# Single substitutions in a minibinder against a Limosilactobacillus fermentum hydrolase-fold protein

The target is an alpha/beta hydrolase fold-3 domain-containing protein from Limosilactobacillus fermentum, and the sequence used may represent one domain of it. The binding site consists of largely nonpolar β-strands together with neighboring helices and loops.

Target sequence: MNSRRVIKQDVWIERPDHSNLRLAIFRAKQVATKHPATGILWLHGGGYALETAENALVYAEQLVADGRSVMVAPEYTTSALAPYPAALDDCYLALTWLRDNATRFGVNPNQLVVGGDSAGEGLTAAVCLRARDQGDVKIDW

Starting minibinder, 64 residues: GRFTVAVLDEASPPPQIFDLPADRDPDDPEPDLVVQPLPNGDAVVVDRRTVTFRIMPLDEARRL

Predicted complex (target, then binder):
């Protein structure tokens, strides 16, 4: 169900084990910008699923409704379903997908932002460190 | 309350990352804004006091 100013689209991407990861993509109904949008990878917090779903929509309306950004929110594997690093792996996969597909959604691949609240805060930091270092293994001093 | 924002820069692989404080300074009533310019003339504005961020035109962000 879409909000008044925001359209939600689901995309499924394949994990390395061939299972599917759902990405919720939020975009403005009207694109008013003359230049490509900022891409936001939104990493929801932990806690109750109903609260998480409600919070994602609220953030999407605040961040994407003016057409300056597009939000991608992965339904990452929570710690209730699998231990670290399952959630991190899902979030990083979503980030690389966003970068590789940015222009298809009117997003500038040089303007990617990662954010999150609660449990998503730690995942945001971890995803960014992996992206900077090209994975934990790539920084062997 | 923890909040992390990172901006990925194509010209700088790996991505450029900046951390925000995990906690706000509870004794500082001043605005605590970080403005990070983006290539397209927008900016990420992080409000460390409210633990939120927005994307807005850089010129508007600098007037906050």
């Amino acid at each position: 169900m879409n909000s008044r100013r925001v359209i939600k689209q689901d995309v499924w991407i394949e994990r390395p084990d061939h299972s599917n990861l759902r990405l919720a993509i939020f975009r403005a109904k009207q694109v008013a910008t003359k230049h490509p949008a900022t891409g936001i990878l939104w990493l929801h917090g932990g806690g109750y699923a109903l609260e998480t779903a409600e919070n994602a929509l609220v953030y999407a309306e605040q961040l994407v409704a003016d057409g300056r950004s597009v939000m991608v929110a992965p339904e990452y594997t929570t710690s209730a379903l699998a231990p670290y690093p399952a959630a991190l792996d899902d979030c990083y996969l979503a980030l690389t997908w966003l970068r590789d597909n940015a222009t298809r959604f009117g997003v500038n691949p040089n303007q990617l932002v990662v954010g999150g609240d609660s449990a998503g805060e730690g995942l945001t930091a971890a995803v960014c460190l992996r992206a900077r270092d090209q994975g934990d293994v790539k920084i062997d001093w | 309350g923890r909040f992390t924002v990172a901006v990925l820069d194509e010209a700088s692989p790996p991505p450029q990352i900046f951390d925000l404080p995990a906690d706000r300074d509870p004794d500082d009533p001043e605005p605590d804004l970080v403005v990070q310019p983006l290539p397209n003339g927008d900016a990420v504005v992080v409000d460390r006091r409210t633990v939120t961020f927005r994307i807005m035109p850089l010129d508007e962000a600098r007037r906050l």

All structures here are predicted, and every binding outcome is inferred from them rather than measured.

In the starting complex, binder strand 1 pairs with a target strand through backbone hydrogen bonds from A6 to target V114 and from L8 to target L112. Binder strand 5 lays F53, I55 and P57 against the target, while binder residues 38 to 42 meet a more polar patch around target H35, R68 and Q111. Each mutant carries one binder substitution and is compared with its parent, the best design so far, called the incumbent.

## 1. I55Q

I55Q scores below the starting design and is not kept. In strand 5, I55 rests against target T38, whereas the glutamine mutant cannot be placed on the target with confidence. A polar amide is probably a poor replacement for a branched hydrocarbon on this part of the target's sheet.

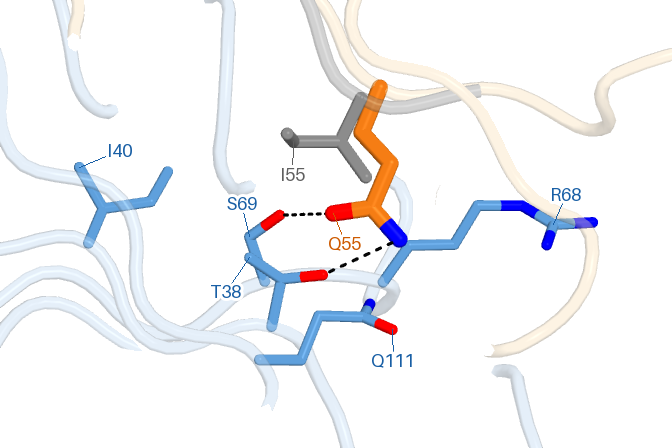
I55Q near target T38, I40 and R68, with the old side chain in gray, the new one in orange and target residues in blue. Here and below, any dashes link polar atoms that lie close in one sampled model; the text follows the consensus of the predictions, so the two can differ.

## 2. I17P

Predicted affinity is about the same with I17P, so the incumbent stays. I17, in strand 2, only grazes target C128, and proline makes no consistent contact. Proline removes a backbone hydrogen-bond donor and often disrupts strands, so its tolerance suggests that the interface depends little on this position.

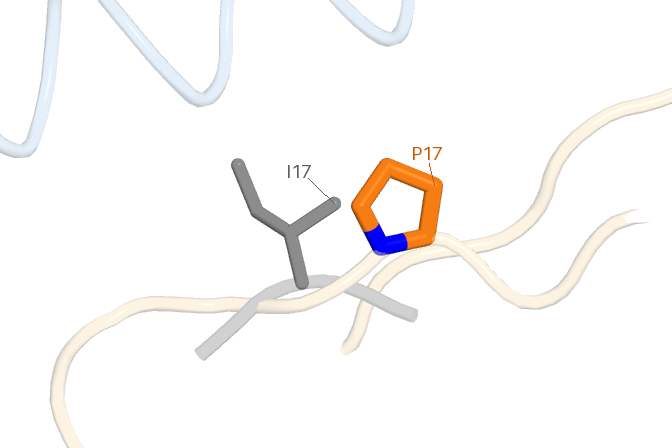
I17P, with the old binder laid onto the new pose and no target residue close enough to be drawn.

## 3. P57W

The P57W mutant is less likely to bind, by the model, and is set aside. P57 in strand 5 sits against target R68, but with tryptophan no reliable binding arrangement emerges. The indole may be too large for a space that suits the compact proline ring.

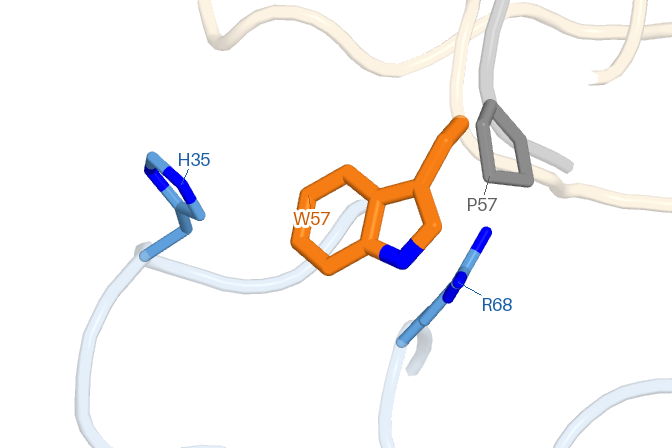
P57W beside target H35 and R68.

## 4. A6V

A6V scores about level with the incumbent, and alanine is retained. Both residues form the strand 1 backbone hydrogen bond to target V114, and valine also reaches target C128 and W141. Elsewhere, binder D9 comes close to target D140, and repulsion between these acids may offset the added packing.

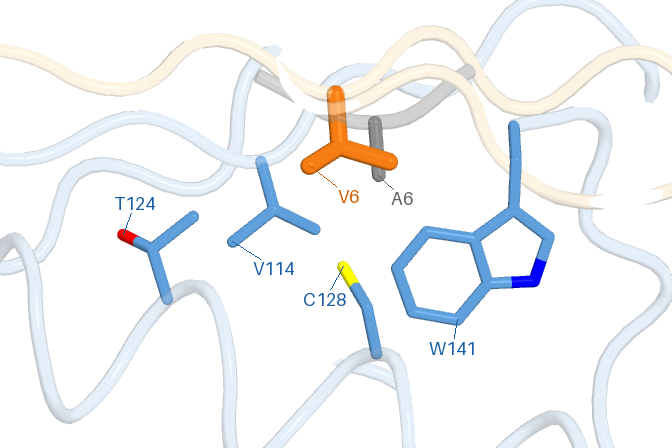
A6V among target V114, T124, C128 and W141.

## 5. F53V

F53V is expected to give a weaker binder and is dropped. The phenyl ring, projecting from strand 5, lies against target I40, W42 and L63, and the valine mutant has no dependable pose. Valine is also nonpolar, so the likely shortfall is in size and shape: it is too short to span the same patch.

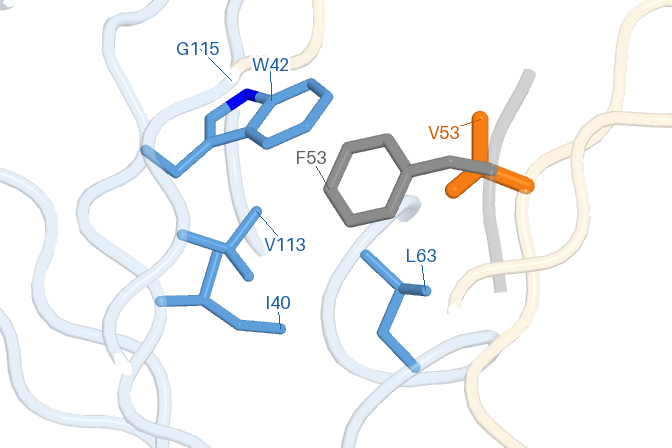
F53V with target I40, W42, L63 and V113.

## 6. D42L

With D42L, predicted affinity is lower, and the starting design remains the incumbent. Binder D42, in strand 4, forms a salt bridge with target R68. Leucine cannot pair with that charge, which plausibly explains why the mutant's placement on the target becomes uncertain.

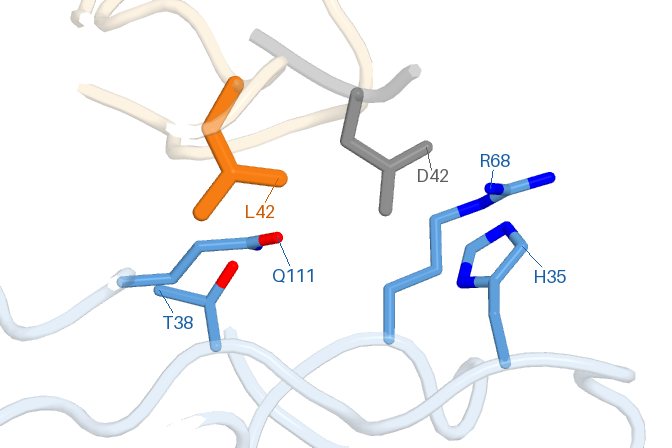
D42L laid onto the earlier design's pose, with target H35, T38, R68 and Q111.

## 7. R2G

R2G scores far above the starting design and becomes the incumbent. In the N-terminal loop, R2 leans on target E121 and hydrogen-bonds to it through the backbone. Glycine only skims target D117, S118 and E121. Binder T4 gains a hydrogen bond to target E121 as binder F3 loses its backbone bond to that residue, and binder F53 loses contact with target I40.

Although arginine beside glutamate looks favorable, the starting complex shows no salt bridge between them. A small, flexible residue may let the beginning of strand 1 settle more comfortably.

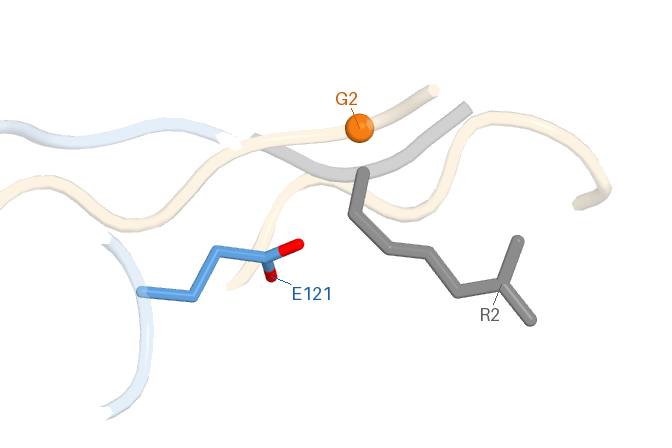
R2G near target E121, with the old binder laid onto the new pose.

## 8. I55V

I55V leaves predicted affinity essentially unchanged and is not adopted. Valine preserves the isoleucine's contact with target T38. Taken with I55Q, this suggests that the strand 5 position needs a nonpolar, perhaps β-branched, side chain and can spare one carbon.

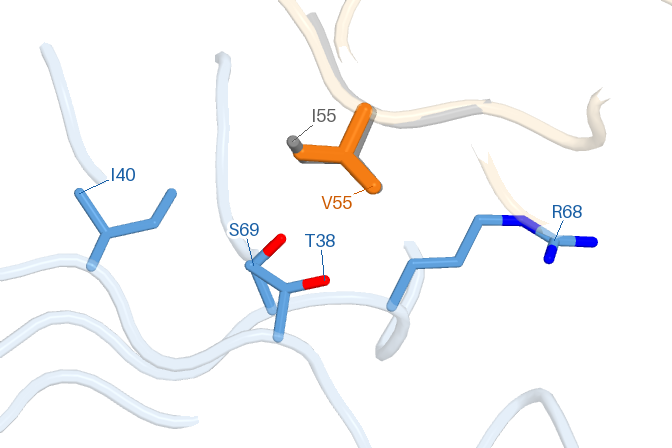
I55V with target T38, I40, R68 and S69.

## 9. A6Y

By the model, A6Y makes binding less likely, so alanine stays. Tyrosine keeps the backbone bond to target V114 and presses against helical target residues T124, A125 and C128. Binder P13 and P15 gain contacts with target D140 and I139, respectively, but binder T4 loses its packing against target T124. Since valine is tolerated, the aromatic ring may exceed the available room and displace a useful neighbor.

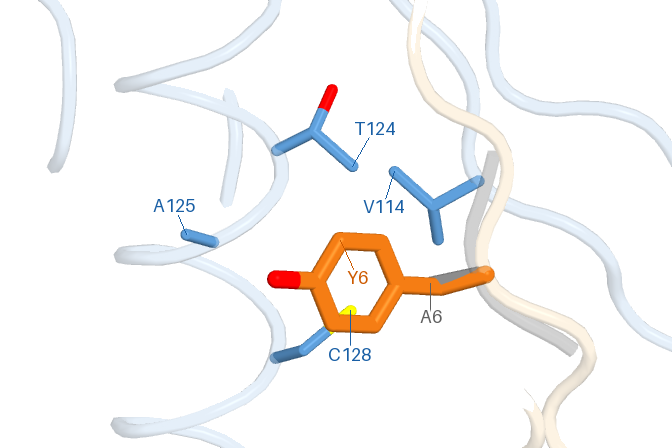
A6Y beside target V114, T124, A125 and C128.

## 10. M56H

M56H is expected to be a much weaker binder and is rejected. M56 in strand 5 makes only glancing contact with target R68, and histidine has no persistent partner on the target. These contacts do not explain so large a decline, although an effect on the binder's own fold is possible.

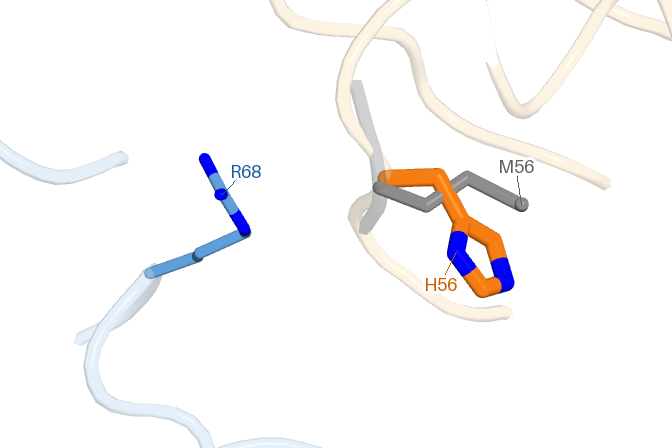
M56H near target R68.

## 11. P39S

Predicted affinity is higher with P39S, making R2G/P39S the incumbent. Proline in this loop lies against target Q111, which serine only brushes. Elsewhere, new backbone hydrogen bonds join binder G2 to target S118 and binder E10 to target N110. E10 also rests against that asparagine, while binder L8 loses contact with target L95. The benefit may be indirect, with a less constrained loop allowing the pairing to extend at both ends of strand 1.

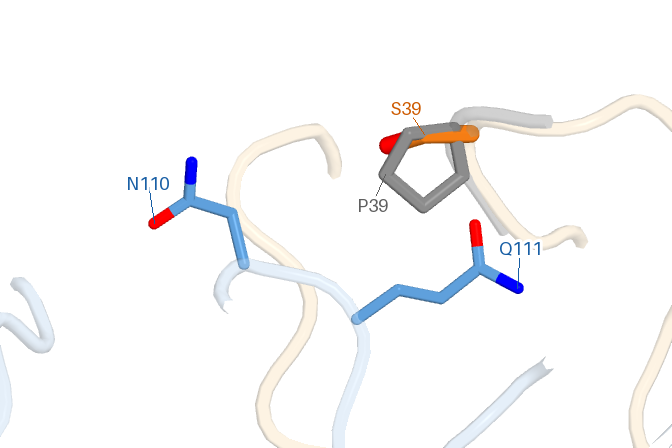
P39S next to target N110 and Q111.

## 12. L8T

L8T scores far below the incumbent and is discarded. From strand 1, leucine fits among target L112, C128 and I139. Threonine keeps the backbone pairing with target L112 and adds a hydrogen bond to that residue's backbone, but its packing is limited to target I139. The extra polar bond apparently cannot make up for the lost hydrophobic burial.

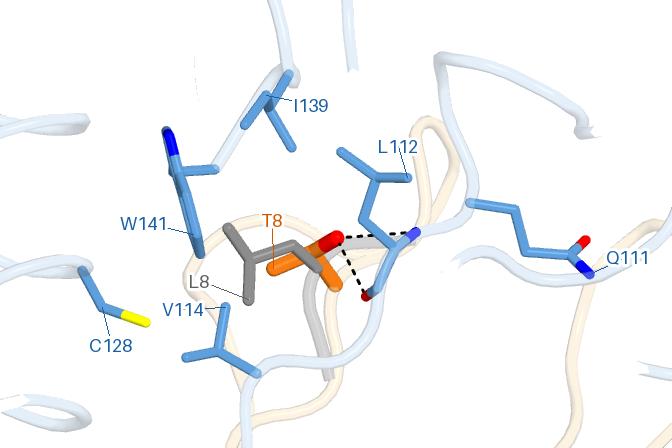
L8T among target L112, V114, C128, I139 and W141.

## 13. R54A

The R54A mutant is about as likely to bind as the incumbent, by the model, and is not carried forward. Either residue at this strand 5 position has only marginal contact with target L63, so the arginine seems to contribute little. The bond from binder G2 to target S118 and the contact of binder P13 with target D140 disappear without evident cost.

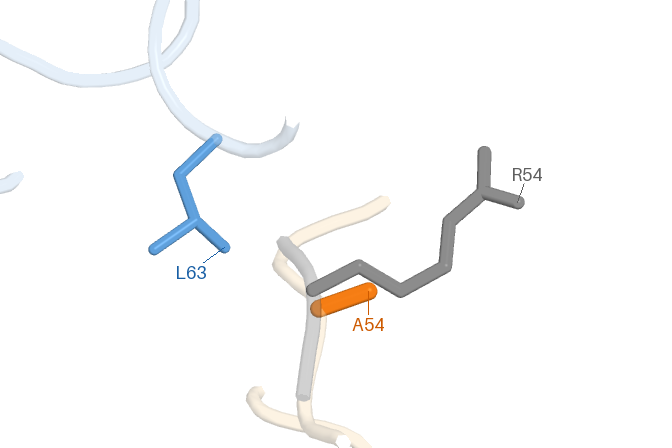
R54A near target L63.

## 14. E10N

E10N has little effect on predicted affinity, and glutamate is retained. Both loop residues contact target N110 and pair with its backbone. Asparagine adds hydrogen bonds to target N110 and to the backbone of target K138 and D140, along with packing against target I139 and D140. Binder F53 also reaches target V113. The new polar bonds may do little more than replace bonds to water.

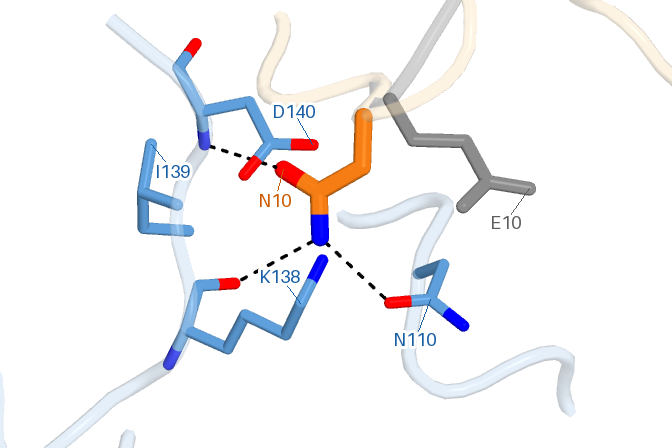
E10N with target N110, K138, I139 and D140.

## 15. L38E

A weaker binder is expected from L38E, so the incumbent stands. L38 in strand 3 lies against target Q111. Glutamate keeps that contact and also touches and hydrogen-bonds to target T38. Binder L8, F53 and I55 gain contacts with target L95, V113 and R68, respectively, while binder G2, F3 and I55 lose those with target S118, Y59 and I40. The cost may come from partly burying a charge, from this rearrangement, or from both.

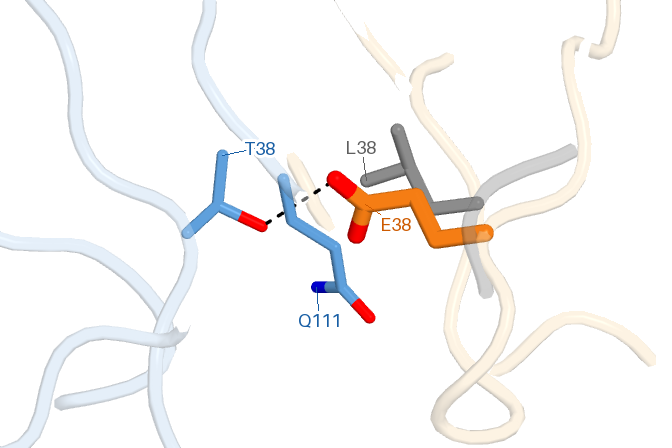
L38E beside target T38 and Q111.

## 16. V7F

Predicted affinity is far lower for V7F, which is not kept. Valine in strand 1 lightly touches target L112 and V113, and phenylalanine engages the latter more fully. Binder L8 regains target L95, but binder G2, F3 and P13 lose their contacts with target S118, Y59 and D140, respectively. Binder D19 also approaches the like-charged target E121. The bulky ring may shift the paired strand, and valine's strong preference for β-structure is lost as well.

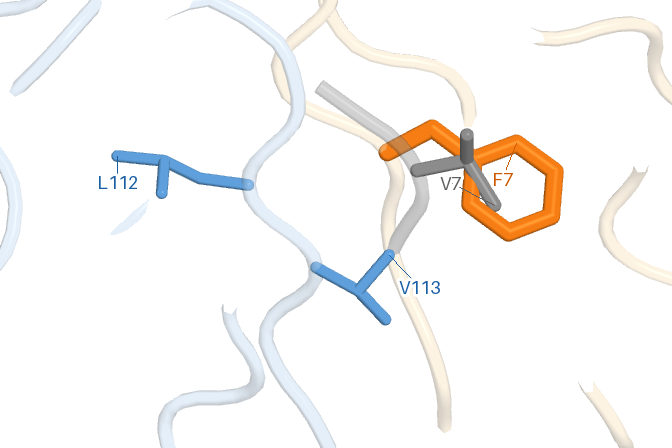
V7F against target L112 and V113.

## 17. F3M

F3M scores above the incumbent and replaces it. At the beginning of strand 1, phenylalanine contacts target W42, Y59 and D117, whereas methionine keeps only the aromatic partners. Binder F53 gains target I40 and V113, and binder E10 adds a hydrogen bond to target N110, while binder T4 loses its bond to target E121. A flexible thioether may fit the aromatic surface more easily and let the neighboring F53 seat more fully.

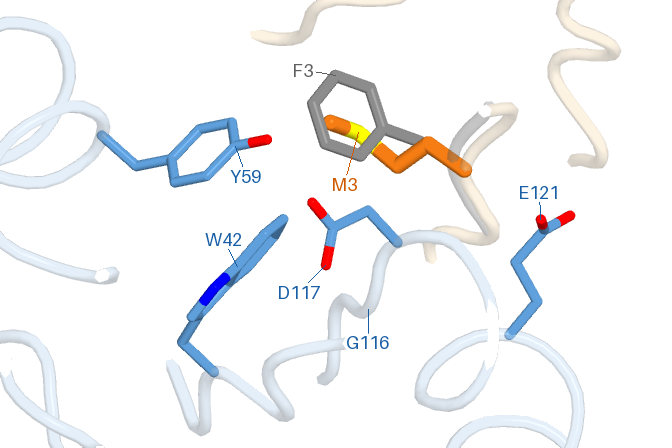
F3M with target W42, Y59, G116, D117 and E121.

## Final design

The best design is R2G/F3M/P39S, which scores far above the start and has a confidently predicted interface.

Final sequence: GGMTVAVLDEASPPPQIFDLPADRDPDDPEPDLVVQPLSNGDAVVVDRRTVTFRIMPLDEARRL

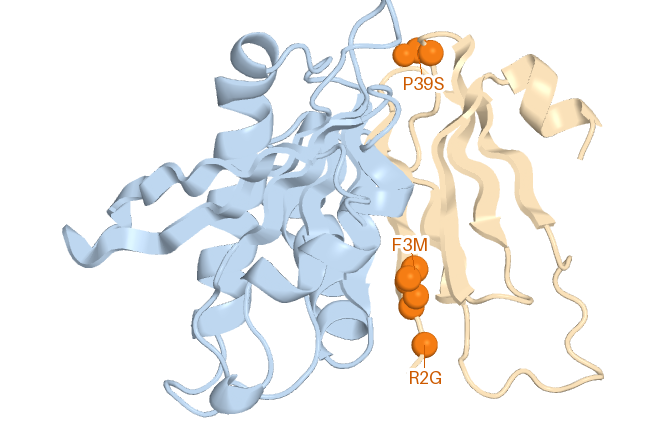
The whole final complex, with the target in pale blue, the binder in pale orange and the side chains that differ from the start as orange spheres.

## What the predictions favor

The predictions favor extended backbone pairing, in which binder G2, T4, A6, L8 and E10 bond to target S118, G116, V114, L112 and N110, respectively. Along this binder segment, they prefer glycine to arginine at position 2 and methionine to phenylalanine at position 3, facing target W42 and Y59. Positions 6 and 7 suit small nonpolar residues, and position 8 suits a leucine that reaches target L112 and C128.

Binder strand 5 supplies further hydrophobic packing. It does best with a large aromatic residue at 53 against target I40, W42, L63 and V113, isoleucine or valine at 55 against target T38, and a compact proline at 57. Methionine is preferred to histidine at 56, for reasons the contacts leave open. At the polar patch, the favored design keeps binder D42 paired with target R68, and places binder L38, S39 and N40 around target Q111.

The changes to avoid, by the model, are bulky aromatics at binder positions 6, 7 and 57, polar or charged replacements at 8, 38 and 55, a short side chain at 53, and loss of the acid at 42. Added contacts alone are a poor guide, since several mutants gain them and score no higher. All three retained substitutions lighten the local side-chain contact when introduced, while interactions form elsewhere in the interface.